# Designing a nanobody against a Roadblock/LAMTOR2 domain

The starting design is a nanobody with no reliably predicted position on its target, a Roadblock/LAMTOR2 domain-containing protein from Sphingobium. The structures and every shift in binding described here come from computation, not experiment.

Target sequence: MSDVKGASNNAVEMMDGAVCHFMGSGMVAITSIDDEGASQAAVMGADVMGAAVNAYRAGSGDGSVGAWSYRFMGGDVIALVNREVAHSSAVVTVGDLEQALAEAA

Starting nanobody: QVQLQESGGGLVQAGGSLRLSCAGSGRTSRIVIMAWFRQAPGKEREFVSSINSGNDATVYRDSVKGRFTIARDNAANAVYLQMNSLKPEDTAVYYCAAILAREREMYWGQGTQVTVSS

The predicted pose of the binder on its target:
């Protein structure tokens, strides 16, 4: 979680080579490369990830938290998109998000 | 492997301003996010701001929005944090960090002390 005084970096791998970094204070950065080879970088709070997972498990469909939209893409795949920031998106599985939330706790 | 070096910290009175700089070297072309964090004594390190290296999109923690501005040098391996309207609660060691796509490791600078006196 911290590299101050002997701490190690924490990160988890996600779908298609995306990587989630734990930034503290409930924040994560999910980085990936899209189908066209462009970098994507989504910096969001755990509340956004939690809302998407909860909606999937409840079957309540697409939704939003603040500037973030989550959209179900089929199966267990979720797109998370910041409507106010270009190239701030991630496409991940529900399992990826659940793992990230557990590690962020 | 990326090396980061912060500078610009110091002592400033409340209401004042400081500009922090972070210079990167090494394999900087792979950086996708440059970010600032801070850690006050006895507290957990916290995210302050980040910038996407490809399109300069920015994110700020709520408590610094409108007061702090993150920016990147067009040469793509340096980042700045302009801190205005500083408050005593902004007192902390400020760290620069870099995230590279497809790598698990975050790269960290050594930190620079910012002290805001009341």

Residues are numbered sequentially along each chain, without an antibody numbering scheme. All mutations are in the nanobody, and each design is built from and compared with the parent sequence, meaning the best one so far.

## The CDR loops

What happens on changing alanine 101 to arginine in CDR3? Predicted affinity is lower. A small side chain becomes long and positively charged, but with neither version clearly placed on the target, contacts cannot explain the loss.

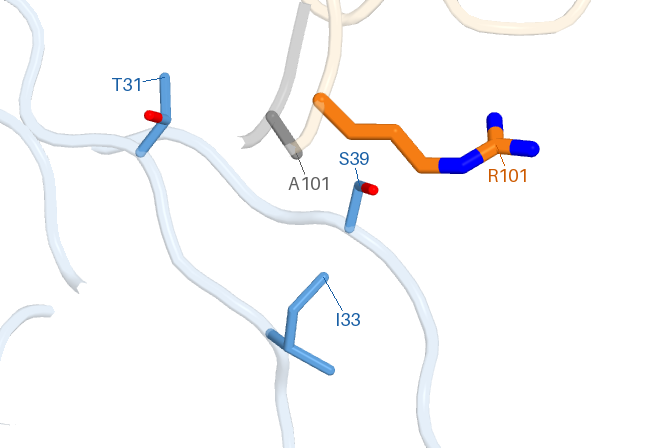
Alanine 101 to arginine, with the old side chain in gray, the new one in orange, and target Thr31, Ile33 and Ser39 in blue. These views use one predicted model apiece and draw its polar contacts as dashes; some don't hold up in repeat predictions, and the text doesn't count them.

Does trimming valine 59 to alanine in CDR2 matter? The mutation is predicted to be harmless, though it brings no gain. Placement remains uncertain, and the parent sequence keeps its valine.

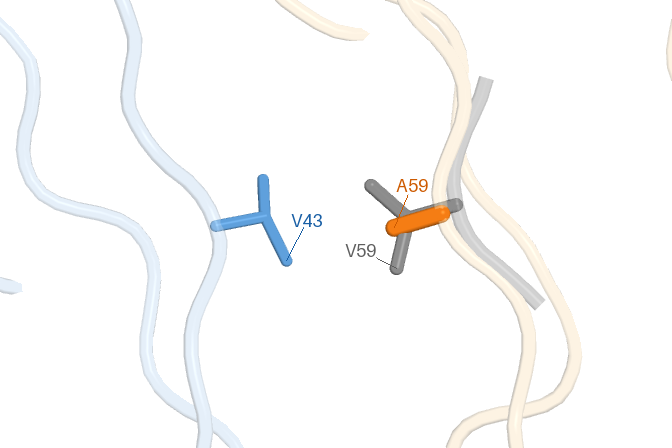
Valine 59 to alanine, shown with target Val43.

How does CDR3 respond to arginine 102 to glycine, arginine 104 to glycine and glutamate 105 to leucine? This design is a poorer predicted binder. The glycines may loosen the loop, although there is no dependable complex to check that against.

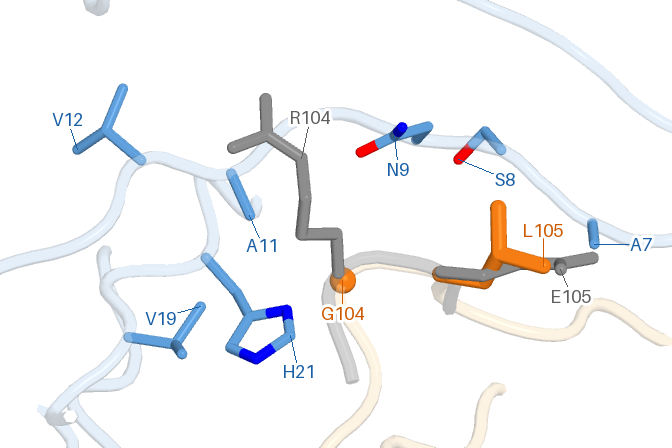
Arginine 104 to glycine and glutamate 105 to leucine, with target residues including Ala11, Val19 and His21.

What about glycine 54 to serine in CDR2, with arginine 104 to phenylalanine and methionine 106 to isoleucine in CDR3? The modelled interaction gets weaker. CDR3 is more hydrophobic, yet the nanobody still finds no definite site.

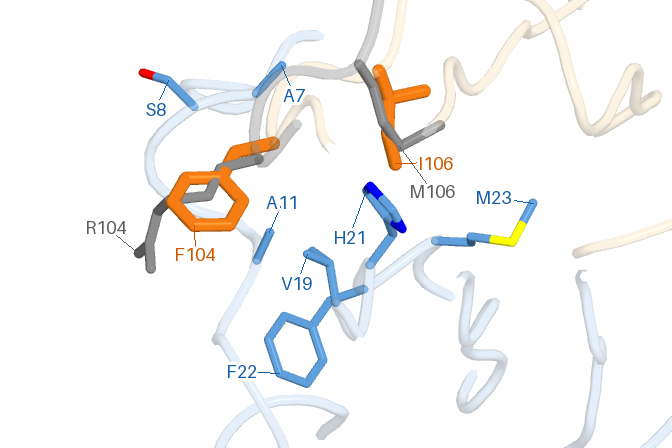
Arginine 104 to phenylalanine and methionine 106 to isoleucine, with target residues including Val19, His21 and Met23.

What comes of pairing alanine 35 to histidine in CDR1 with arginine 104 to valine? The pair is predicted to be harmful. One mutation adds bulk and the other removes charge, and their effects cannot be separated.

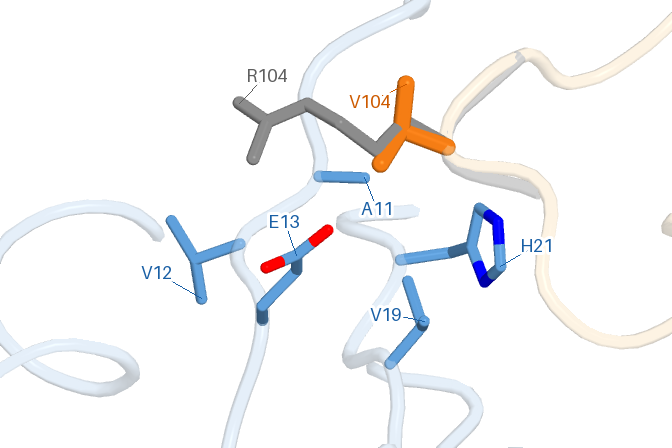
Arginine 104 to valine, with target residues including Ala11, Glu13 and Val19.

How do glutamate 105 to asparagine and methionine 106 to histidine fare? The nanobody is predicted to bind more weakly. Both new CDR3 side chains can form hydrogen bonds, but no reliable partners emerge.

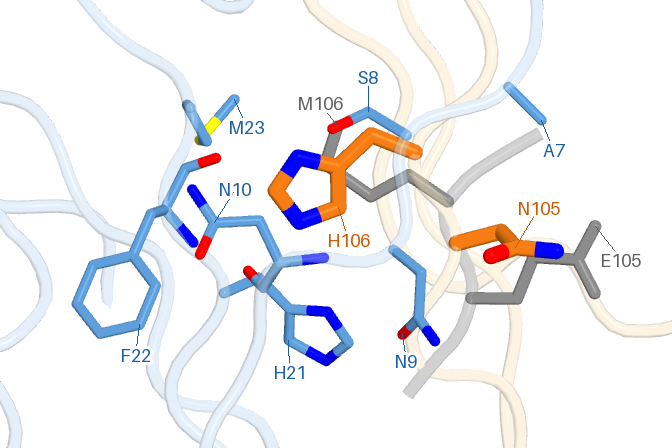
Glutamate 105 to asparagine and methionine 106 to histidine, with target residues including Asn9, His21 and Met23.

What if alanine 101 to arginine comes with glutamate 103 to serine and methionine 106 to isoleucine? Predicted affinity is lower, so the starting design remains the parent sequence. This more positive CDR3 leaves the nanobody's position unresolved.

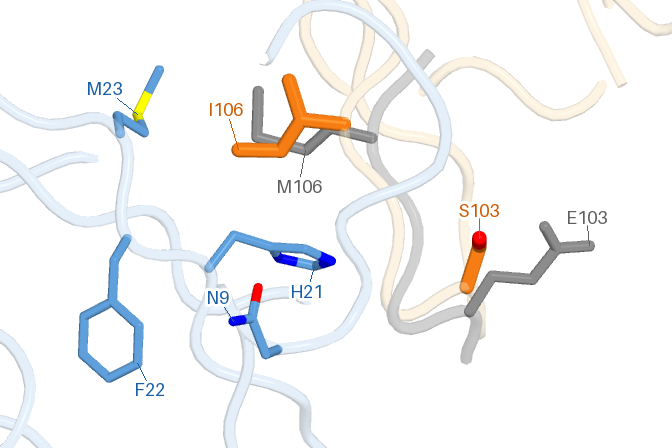
Glutamate 103 to serine and methionine 106 to isoleucine, with target Asn9, His21, Phe22 and Met23.

What follows from isoleucine 33 to leucine in CDR1 and alanine 101 to valine in CDR3? Predicted affinity is higher, and this design becomes the parent sequence. The nanobody now has a defined position on the target's strands. Its Leu33 rests against target Ala41 and Val43, while its Val101 meets target Ile33 and Ser39. Aliphatic side chains plausibly suit these largely nonpolar patches, although neither mutation can be credited alone.

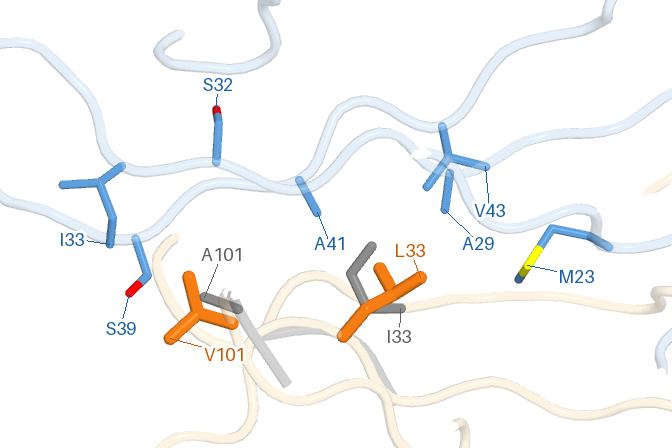
Isoleucine 33 to leucine and alanine 101 to valine, with target residues including Ile33, Ser39, Ala41 and Val43.

## CDR2 and CDR3 across the target's strands

What does serine 50 to isoleucine do in CDR2? The design is predicted to bind far more tightly and becomes the parent sequence. Serine only grazes target Val43, whereas isoleucine packs against both Val43 and Met23. Replacing a small polar group with a branched hydrocarbon probably buries this greasy patch more fully.

The change also reaches other loops. The nanobody's Arg102 gains a backbone hydrogen bond to target Thr31 and contact with target Ser32, while its Val32 leaves target Ser39 and Gln40.

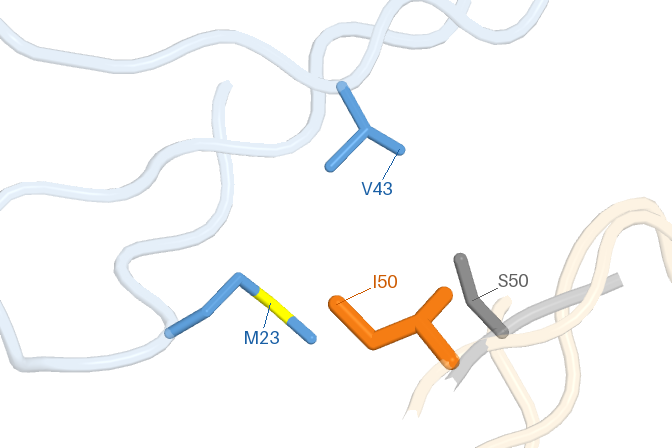
Serine 50 to isoleucine, shown with target Met23 and Val43.

How does asparagine 52 to tryptophan in CDR2 combine with glutamate 105 to histidine in CDR3? The result is a poorer predicted binder. Where asparagine only brushes target Ala41, tryptophan hydrogen-bonds to its backbone and covers target Ala41, Val43 and Val85. However, His105 has no steady partner, where glutamate lightly touched target Ala7. The nanobody's Leu33 and Val59 also lose target Val43, and its Arg102 loses the bond to target Thr31. These losses may outweigh the local gain.

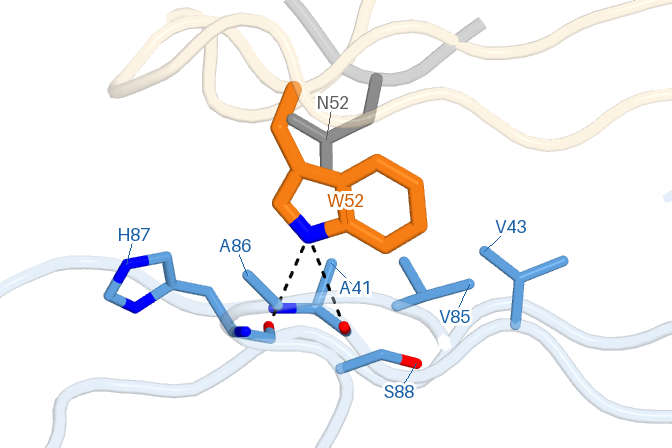
Asparagine 52 to tryptophan, with target residues including Ala41, Val43 and Val85.

What is the effect of leucine 33 to methionine, isoleucine 99 to tryptophan and arginine 102 to leucine? The modelled interaction gets far weaker, and the nanobody loses its defined position. All three original residues engage the target: Leu33 at Ala41 and Val43, Ile99 at His21 and Met23, and Arg102 at Gly17, Thr31, Ser32 and Ile33. Tryptophan may be too bulky, and leucine cannot reproduce arginine's side-chain hydrogen bond to the target's Gly17 backbone, but no single cause is isolated.

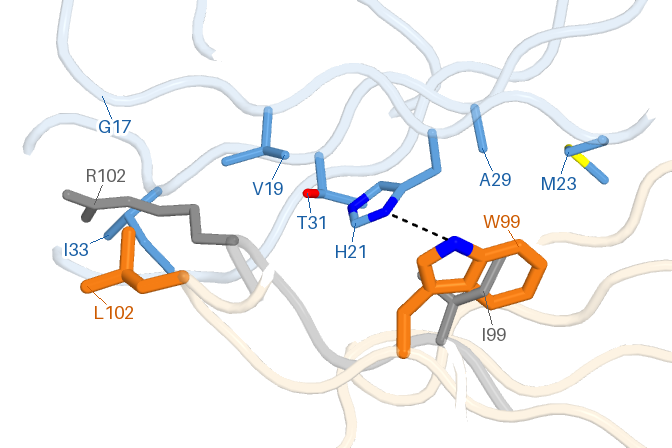
Isoleucine 99 to tryptophan and arginine 102 to leucine, with target residues including Gly17, His21, Met23 and Thr31.

Does arginine 104 to lysine make a difference? Predicted affinity is about the same, and the parent sequence stands. Both side chains lie against target Ala11 and Glu13, and lysine also reaches Val19. Either offers a long, positive side chain beside the target's glutamate, which may explain the tie.

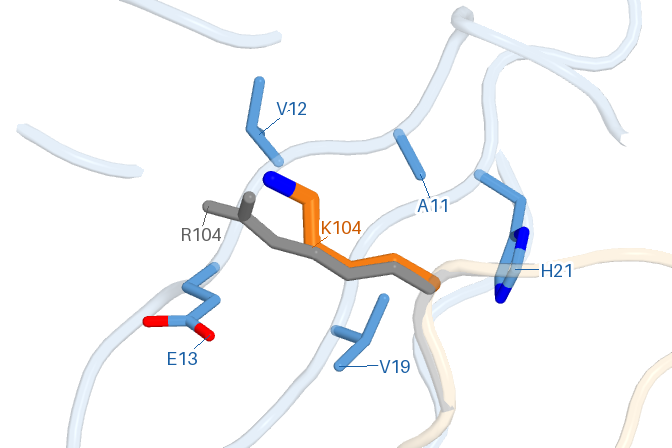
Arginine 104 to lysine, with target residues including Ala11, Glu13 and Val19.

What does asparagine 52 to tryptophan do alone? It is predicted to be harmless, without enough benefit to be kept. Tryptophan again bonds to the target's Ala41 backbone and spreads over Ala41, Val43 and Val85, and the nanobody's Phe47 gains a backbone-to-backbone hydrogen bond with target Met23. Extra contacts thus need not raise predicted affinity. The comparison also suggests that histidine 105 was the liability in the earlier pair.

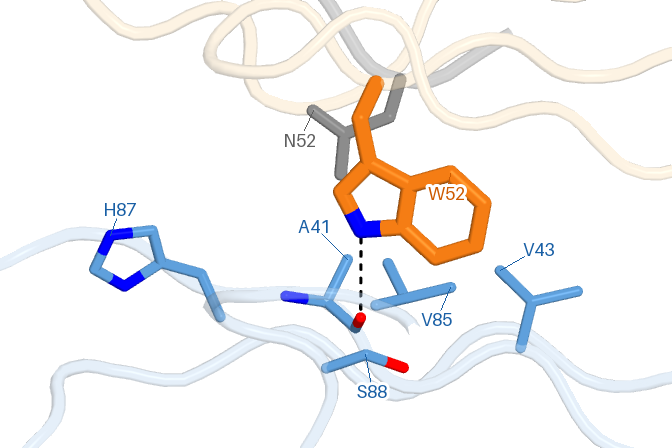
Asparagine 52 to tryptophan, with target Ala41, Val43, Val85, His87 and Ser88.

What if alanine 35 to threonine in CDR1 joins asparagine 52 to tryptophan and arginine 104 to lysine? This design is a better predicted binder, and all three mutations enter the parent sequence. Thr35 just reaches target Met23, where alanine had no lasting contact. Trp52 and Lys104 repeat their earlier contacts and the Phe47 backbone bond appears again, while the nanobody's Val59 leaves target Val43. Since tryptophan and lysine are each neutral alone, the gain could come from threonine or from the combination.

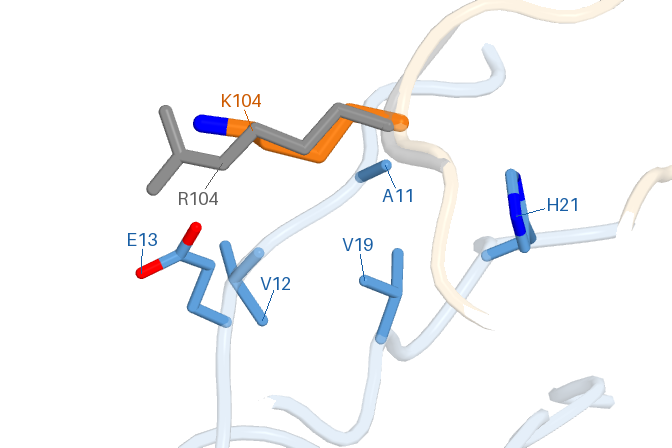
Arginine 104 to lysine, with target Ala11, Val12, Glu13, Val19 and His21.

## The patches around target Ala41 and Glu13

How does the nanobody take tryptophan 52 to threonine, lysine 104 to proline and methionine 106 to valine? Predicted affinity is far lower. Close packing gives way to glancing contact at each site: position 52 near target Ala41 and Val43, position 104 near target Ala11 and Val19, and position 106 at target His21. The backbone bonds from the nanobody's Phe47 and Arg102 disappear too. The shorter side chains probably lack reach, and proline may distort CDR3.

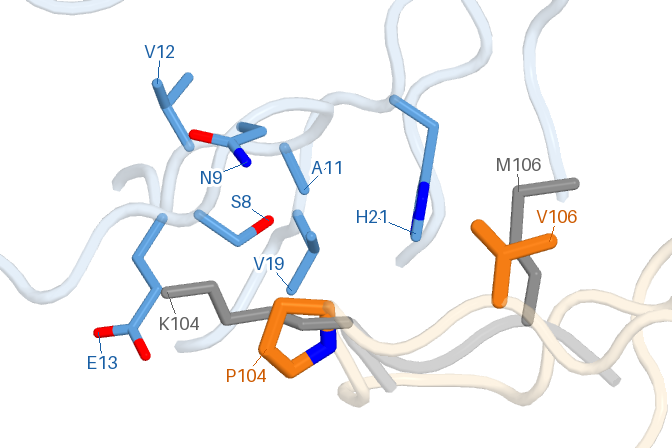
Lysine 104 to proline and methionine 106 to valine, with target residues including Ala11, Glu13, Val19 and His21.

What about isoleucine 50 to serine with tryptophan 52 to glutamine? The design is predicted to bind more weakly. Gln52 keeps contact with target Ala41 and bonds to the target's His87 backbone, but gives up Val43 and Val85. Ser50 falls short of target Met23, and the nanobody's Arg102 loses target Thr31 and Ser32. A new hydrogen bond apparently does not repay the lost hydrophobic packing.

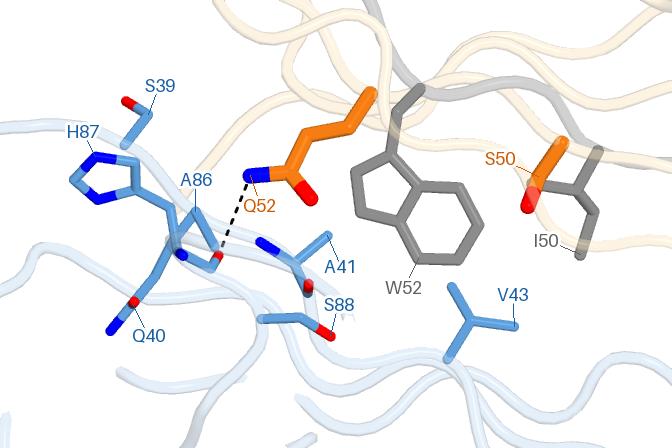
Isoleucine 50 to serine and tryptophan 52 to glutamine, with target residues including Ala41, Val43 and His87.

What happens with leucine 33 to lysine in CDR1? The mutation is predicted to be very harmful, and the nanobody can no longer be placed reliably. Leucine sits against target Ala41 in nonpolar surroundings, where burying a charge would likely be costly.

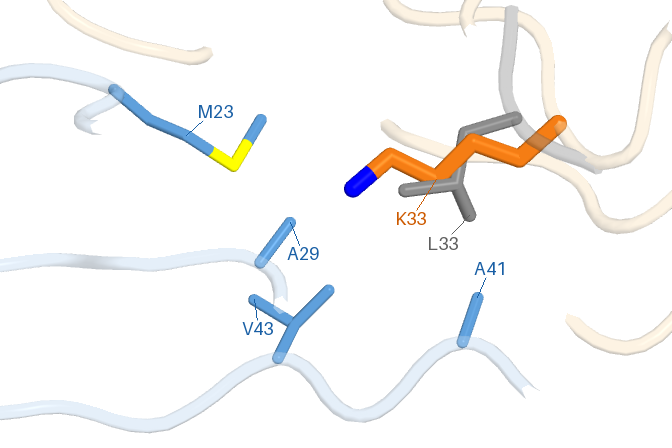
Leucine 33 to lysine, with target Met23, Ala29, Ala41 and Val43.

How do leucine 33 to phenylalanine, lysine 104 to tyrosine and methionine 106 to valine compare with the parent sequence? The modelled interaction gets much weaker, and no clear arrangement survives. In the parent sequence, Leu33 meets target Ala41, Lys104 meets target Ala11, Glu13 and Val19, and Met106 meets target His21. Rigid rings may fit these sites poorly, but the shorter valine could also contribute.

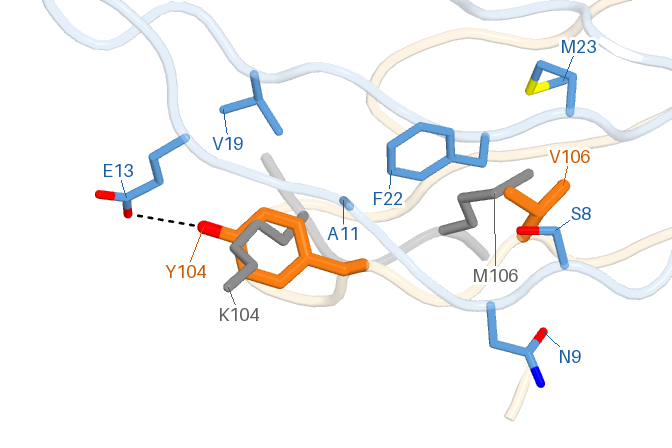
Lysine 104 to tyrosine and methionine 106 to valine, with target residues including Ala11, Glu13 and Val19.

What does lysine 104 to histidine do? Predicted affinity is lower, so lysine stays. Histidine retains target Ala11, Glu13 and Val19 and even adds Val12, so the contacts do not explain the decline. Being mostly uncharged, it may lose an attraction to target Glu13 that lysine and arginine share.

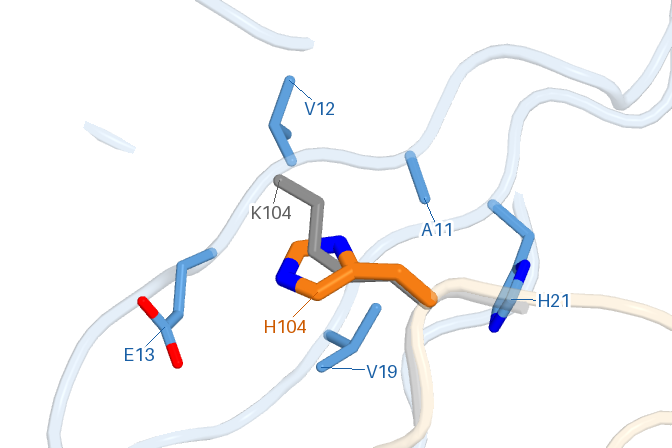
Lysine 104 to histidine, with target Ala11, Val12, Glu13, Val19 and His21.

## The whole interface

The best design carries Leu33, Thr35, Ile50, Trp52, Val101 and Lys104. It is a far better predicted binder than the starting nanobody, with a confidently modelled interface.

Its sequence: QVQLQESGGGLVQAGGSLRLSCAGSGRTSRIVLMTWFRQAPGKEREFVSIIWSGNDATVYRDSVKGRFTIARDNAANAVYLQMNSLKPEDTAVYYCAAILVREKEMYWGQGTQVTVSS

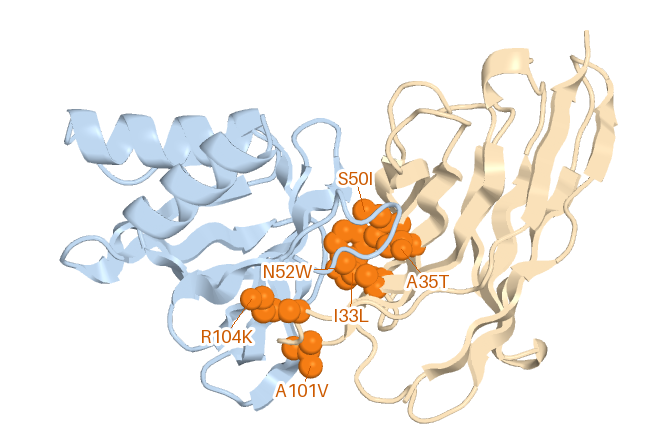
The final complex, with the target in pale blue, the nanobody in pale orange, and side chains that differ from the start as orange spheres.

The predictions favor a binder that covers the target's strands with hydrophobic side chains. Isoleucine at nanobody position 50 has the clearest support, joining Phe37, Phe47 and Ile99 around target Met23. Leucine at 33 suits target Ala41, and valine at 101, introduced alongside it, lies against target Ser32 and Ser39. Tryptophan at 52 covers target Ala41, Val43 and Val85, although its predicted benefit appears only together with Thr35 and Lys104.

In CDR3, they favor a long, positive side chain at 104 beside target Glu13, and keeping the nanobody's Arg102, Glu105 and Met106, though those three are tested only in combinations. Backbone hydrogen bonds from the nanobody's Phe47, Arg102 and Glu103 to target Met23, Thr31 and His21, respectively, accompany this packing. The predictions argue against lysine at 33, serine at 50, histidine at 104, and shortening or enlarging several well-seated side chains at once.